The target was a DUF1492 domain-containing protein from Coprobacillaceae: MKNIMALTFRQKQEVLEQIFREYRRDKFNLKRLENKNFYPELNYGIVREGKQGYQSGKSKIEHYVEKKEELENKIDMFEEIVALLSEENQKIIIHEFMNQAPNNWWMDYYSRSTYYRMKSRAMEELLFYLNL

The starting binder was a nanobody of 120 residues: QVQLQESGGGLVQAGGSLRLSCAASGSDFIPVLMGWYRQAPGKEREQVAGILLADITEYADSVKGRFTISRDNDTVYLQMNSLKPEDTAVYYCAALPLLGPRPSDGYAYWGQGTQVTVSS

Computed backbone of the complex, before any changes:
């Protein structure tokens, strides 16, 4: 398998829906990390590490920081890719996949056939910037 | 860095079955494409199966109907049924992350391989 198969419109939409579901989950998890006490073990005076008990919370603090940074970097990189889209395509992607706008948000502006062509192009541009 | 660990290879009689597994570790990426390749001695590495997000799958003609690829998050499986001696090869797991470097050969990460030997 050299390249991803040519995808139908529905397949492109399903792939992107899964990608954005993971993005929303990542955003939710980051918000949870930011709302928690950064040093829960230090707040309770918990000192563990098998030996000296120096900064036994140091590896936990480093682990927490690493997880948070990884999540932030993942989210930031994805948002930067969305920002590479043309303004028109970015608007379509944000409304359709990011902000969960009403299904018919476009109907005051476009015919159905015109809009679906525009959506297809927007999805193709985004997939091109993602390793798809 | 990302590491791929294959398991489930071994020796099996013709007509038998094996299930290969491949787990990704040390990764903060979403694998968008995962797949299996194989290489027999003296032959070029060939694609066996691939699986994309939304469970979109592709198979080499030589294994269609006998092999099934599936995934569970960061782990990919290859169920190999009705094995033939010509399926004997080292089987490699491969993955492409959604984000990160795009290598020229289409897959960013490869496992070390697991031997599958099918005796007649």

The site combined helical surface, including the target's Gln11, Val15, Gln18, Ile19, Glu22, Lys74 and Met77, with loops at both ends of its chain. The nanobody's CDR2 laid Leu52, Leu53 and Ile56 against the target between Leu7 and Ile19. CDR1 touched target residues Met1, Glu22 and Leu132, while CDR3 reached Ile19, Met77 and Asn131. Numbering is sequential along each chain and follows no antibody scheme.

Nothing was tested at the bench: all structures and effects on binding were computed. Each round mutated the best binder so far, called the template.

In round one, with Gly100 to Ser in place, the target was predicted to be engaged better than by the template. This CDR3 glycine had only grazed the target's Met77 and Asn131, and serine made no lasting contact. The pose shifted, however, and the binder's Leu98 traded target Leu130 for Phe78. Serine allows fewer backbone conformations than glycine, so it may have steadied the loop. The mutation was kept.

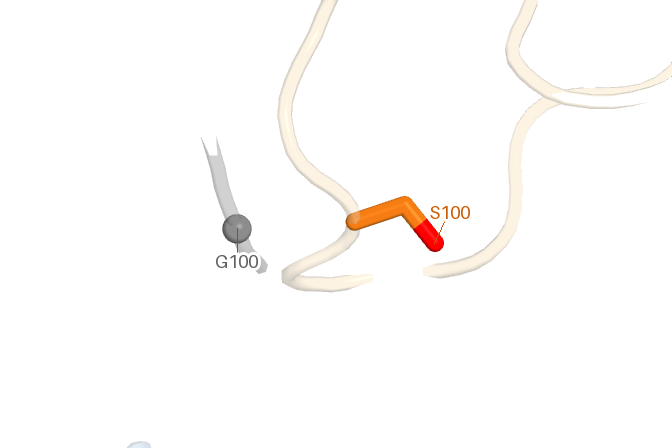
Gly100 to Ser, with the old side chain gray and the new one orange; target residues, blue in these close-ups, are too distant to appear here. Throughout, dashed lines are the polar contacts of just the one model drawn; the text goes by what most predictions agree on, which may be fewer bonds.

In round two, predicted affinity following Ile56 to Met turned out far lower. The CDR2 isoleucine had rested against the target's Met1, Leu7 and Gln11, whereas the variant could not be placed reliably. Methionine is also hydrophobic, but it is longer and more flexible, which suggested that this spot needed a compact, branched shape. Ile56 stayed.

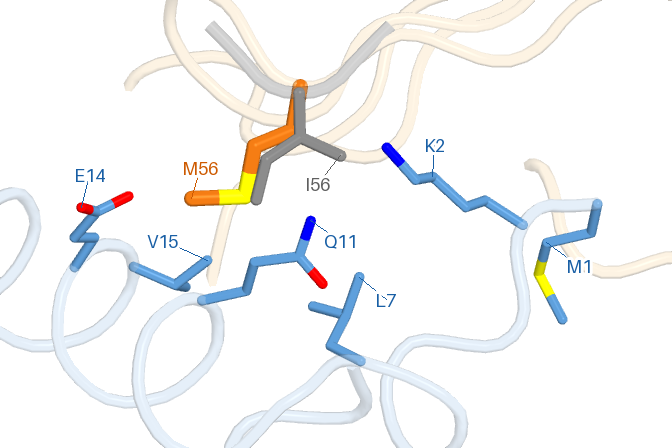
Ile56 to Met, with target residues including Met1, Leu7 and Gln11.

In round three, once Leu53 to Thr was introduced, the binder was expected to hold the target far more loosely. Leucine, in CDR2, had covered the target's Val15, Gln18 and Ile19, and with threonine no dependable binding mode emerged. A short, partly polar side chain probably could not cover this largely hydrophobic helical face. The mutation was dropped.

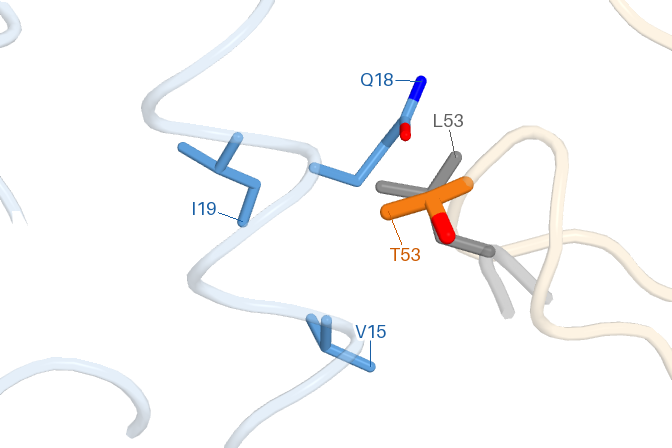
Leu53 to Thr, beside the target's Val15, Gln18 and Ile19.

In round four, modelled binding by the Ala54 to Gly variant trailed that of the template. Alanine had sat against the target's Glu14 and hydrogen-bonded through its backbone to Gln18. Glycine merely brushed both, and the binder's Leu53 lost contact with target Val15. Despite gains elsewhere, removing the methyl group apparently loosened CDR2, and alanine was retained.

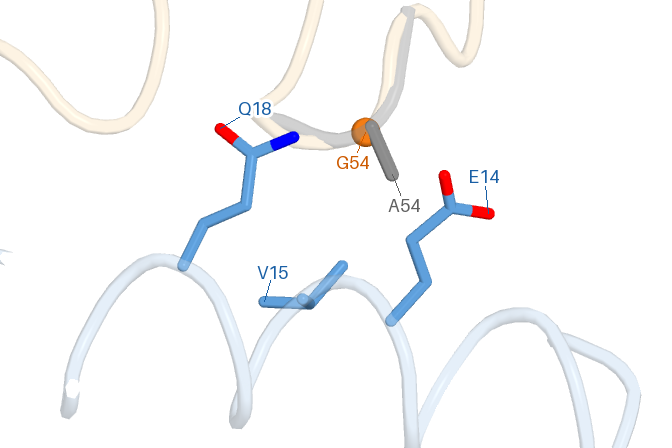
Ala54 to Gly, beside the target's Glu14, Val15 and Gln18.

In round five, with Ser27 to Asn and Ala54 to Asn in place, the target was engaged far worse in the model, and the pose became uncertain. Ser27, in CDR1, had scarcely reached the target's Glu70, while Ala54 had fitted closely against Glu14 and Gln18. Crowding at position 54 was plausible, but the two effects could not be separated. Neither mutation was kept.

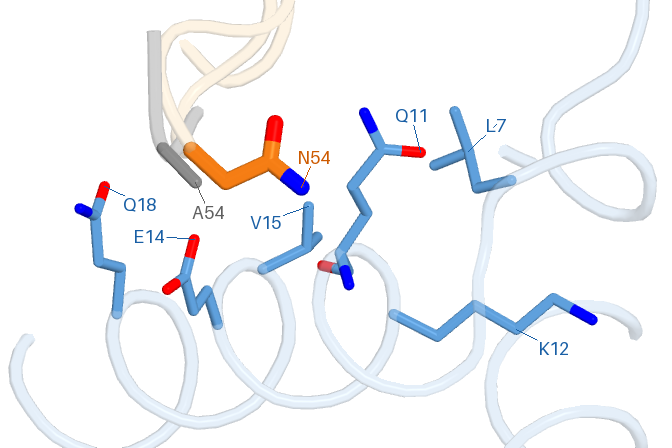
Ala54 to Asn, laid onto the earlier pose, with target residues including Glu14, Val15 and Gln18.

In round six, computed affinity following Ile30 to Pro and Leu53 to Phe turned out higher. In CDR1, proline settled against the target's Glu22, which isoleucine had only skimmed in the template. Phenylalanine kept leucine's contacts with target Gln18 and Ile19 and extended to Glu22, while the binder's Ala54 took over Val15. A broad ring can cover the carbon-rich stems of polar side chains, and proline may have stiffened its loop. The credit belonged to the pair, and both entered the template.

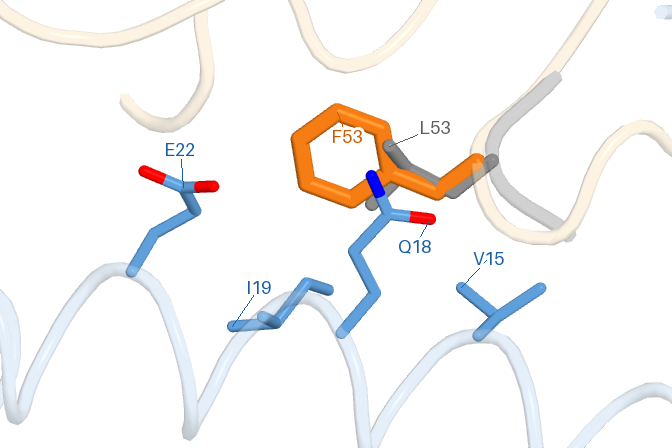
Leu53 to Phe, beside the target's Val15, Gln18, Ile19 and Glu22.

In round seven, once Tyr59 to Met was introduced, the binder was predicted to bind far more loosely. Neither side chain at this CDR2 position touched the target consistently, so direct contacts did not explain the loss. The binder's Pro30 and Phe53 both lost hold of target Glu22, hinting that tyrosine supported the binding loops indirectly. Tyr59 stayed.

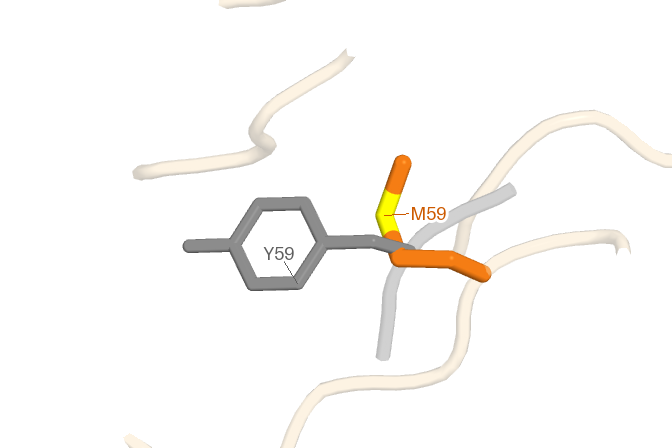
Tyr59 to Met, with no target residue near enough to be drawn.

In round eight, expected binding by the Glu58 to Phe variant fell far behind that of the template. The CDR2 glutamate had leaned on the target's Met1, and the variant had no trustworthy pose. A ring might seem a natural partner for methionine, but this spot may have needed glutamate's flexible reach or its charge. The mutation was discarded.

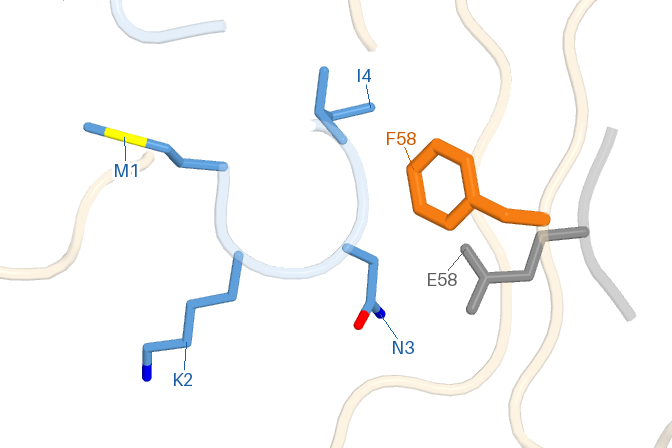
Glu58 to Phe, beside the target's Met1, Lys2, Asn3 and Ile4.

In round nine, with Phe29 to Arg, Val32 to Tyr and Leu33 to Met in place, predicted engagement was far worse, and the model could not settle on a pose. In the template, Phe29 had lain against the target's Asp26 and Lys74, Val32 against Leu132, and Leu33 against Met1. Much of CDR1's hydrophobic face changed at once, so no single cause could be assigned. All three were dropped.

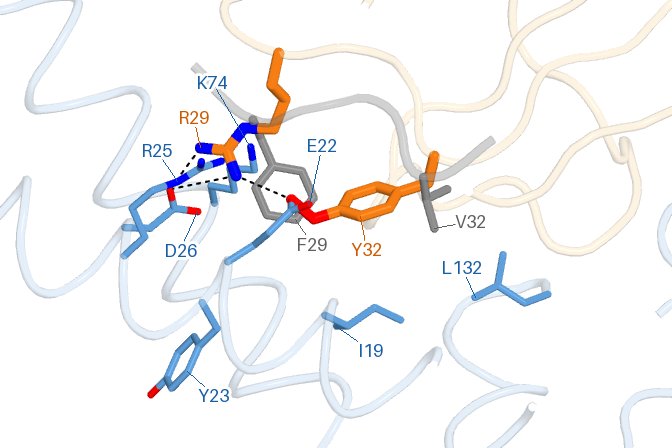
Phe29 to Arg and Val32 to Tyr, with target residues including Asp26, Lys74 and Leu132.

In round ten, modelled affinity following Ser100 to Gly turned out far lower. Serine had no stable target contact to lose, yet restoring glycine left the complex poorly defined. Together with round one, this suggested that serine acted through the shape of CDR3. Ser100 stayed.

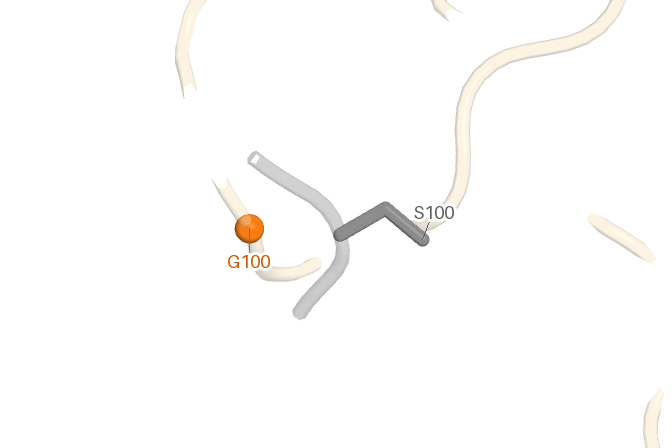
Ser100 to Gly, laid onto the earlier pose, with no target residue close enough to show.

In round eleven, once Asp28 to Thr and Pro31 to Ile were introduced in CDR1, the binder was predicted to bind about as before. Aspartate had sat near the target's like-charged Glu70, whereas neutral threonine made a backbone hydrogen bond to Lys74. Position 31 stayed off the target with either residue. Any benefit may have been offset in CDR3, where Leu99 lost target Phe78 and Arg102 lost a hydrogen bond to Leu132. The template was unchanged.

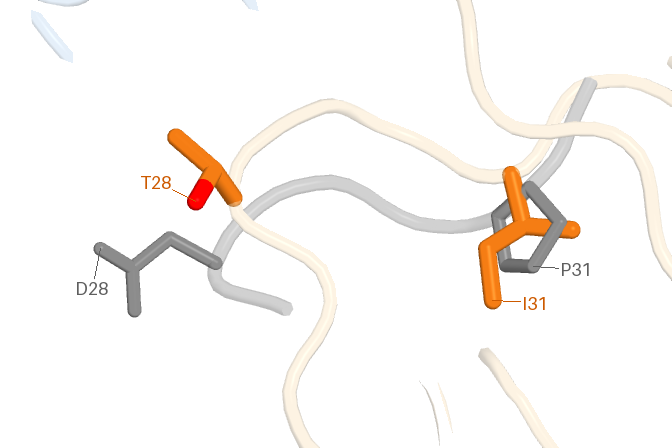
Asp28 to Thr and Pro31 to Ile, with the old binder laid onto the new pose and no target residue in range.

In round twelve, computed binding by the variant carrying Leu33 to Val, Ile56 to Ser and Glu58 to Asp trailed the template's by a wide margin. Binder residues Leu33 and Glu58 had met the target's Met1, and Ile56 had met Leu7 and Gln11. Every replacement was shorter, and no convincing pose remained, perhaps because together they withdrew from the target's N-terminal segment. None was kept.

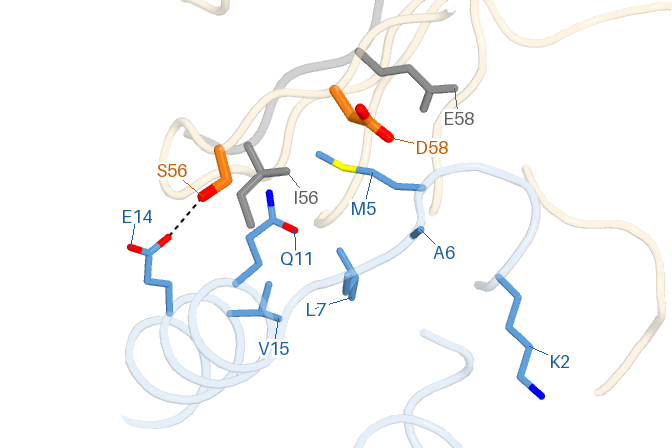
Ile56 to Ser and Glu58 to Asp, with target residues including Lys2, Leu7 and Gln11.

In round thirteen, with Pro30 to Lys, Leu33 to Ile and Gly50 to Leu in place, the target was predicted to be engaged far worse. The binder took a different pose. Lysine formed no salt bridge with proline's former partner, target Glu22, and only grazed Gln18. Leu33 had rested on the target's Met1 and Gly50, in CDR2, had brushed it, but neither replacement held any contact. Bulk at position 50 was one possible cause, and the set was dropped.

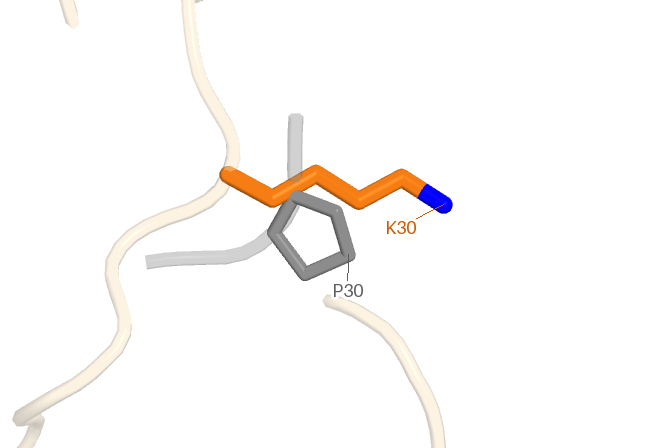
Pro30 to Lys, with the old binder laid onto the new pose and no target residue near enough to appear.

In round fourteen, predicted affinity following Asp28 to Thr, Pro31 to Ile and Gly50 to Ala turned out higher. Threonine replaced the charge clash with packing against the target's Glu70 and hydrogen-bonded through its backbone to Lys74, while Ile31 made no lasting contact. Ala50 lightly touched target Ile4 as well as Met1. As the pose shifted, the binder's Leu33 gained Ile4 and its framework Gln47 gained Met1. The first two mutations had been neutral in round eleven, so alanine made the difference in this background, perhaps by reseating the target's N-terminus. All three were carried forward.

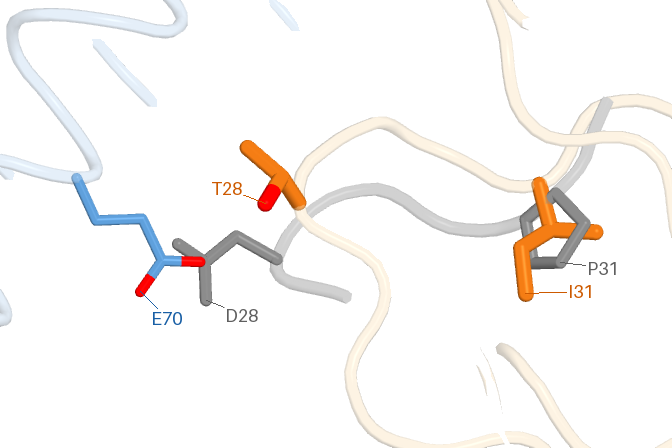
Asp28 to Thr and Pro31 to Ile, with the old binder laid onto the new pose and the target's Glu70 drawn.

In round fifteen, once Phe29 to Pro and Tyr59 to Asp were introduced, the binder was expected to bind far more loosely, and its placement was unreliable. Phe29 had packed against the target's Lys74 and Met77, a span proline was unlikely to cover. Tyr59 had only skimmed target Met1, but had already proved sensitive in round seven. Either mutation could have been responsible, and neither was kept.

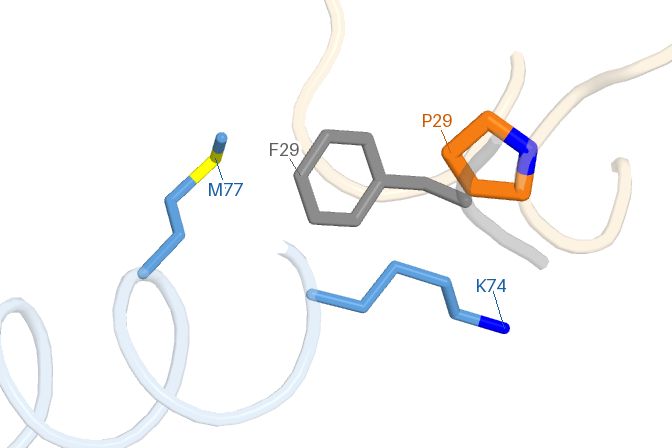
Phe29 to Pro, beside the target's Lys74 and Met77.

The best design came from round fourteen and carried Thr28, Pro30, Ile31, Ala50, Phe53 and Ser100. It was predicted to bind far better than the start, with a confidently modelled interface: QVQLQESGGGLVQAGGSLRLSCAASGSTFPIVLMGWYRQAPGKEREQVAAILFADITEYADSVKGRFTISRDNDTVYLQMNSLKPEDTAVYYCAALPLLSPRPSDGYAYWGQGTQVTVSS

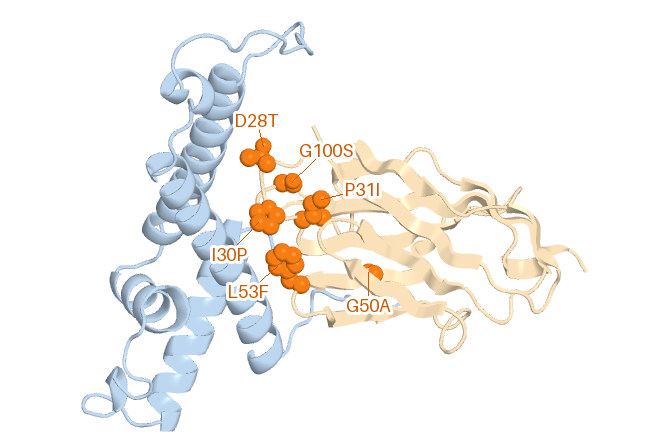
The final complex, with the target pale blue, the binder pale orange and the side chains that differ from the start as orange spheres.

Overall, the predictions favored closely fitted hydrophobic cover of the target's helices. Binder position 53 needed a large nonpolar side chain over target Gln18, Ile19 and Glu22, with phenylalanine working best alongside Pro30. Position 54 suited alanine, small but not bare, against target Glu14 and Val15, with its backbone bonded to Gln18. The binder's Phe29, Leu98 and Leu99 together covered the target's Ile19, Lys74, Met77, Ile81 and Leu130. Neutral threonine at binder position 28 avoided repulsion from target Glu70, though it brought no gain without Ala50.

Around the target's N-terminal segment, the predictions favored Leu33, Leu52, branched Ile56 and long, polar Glu58 on the binder, with a small alanine at position 50. They also favored Tyr59 and Ser100, which seemed to matter mainly for loop structure. The changes to avoid were a short polar residue at 53, glycine at 54 or 100, methionine at 56 or 59, and phenylalanine at 58.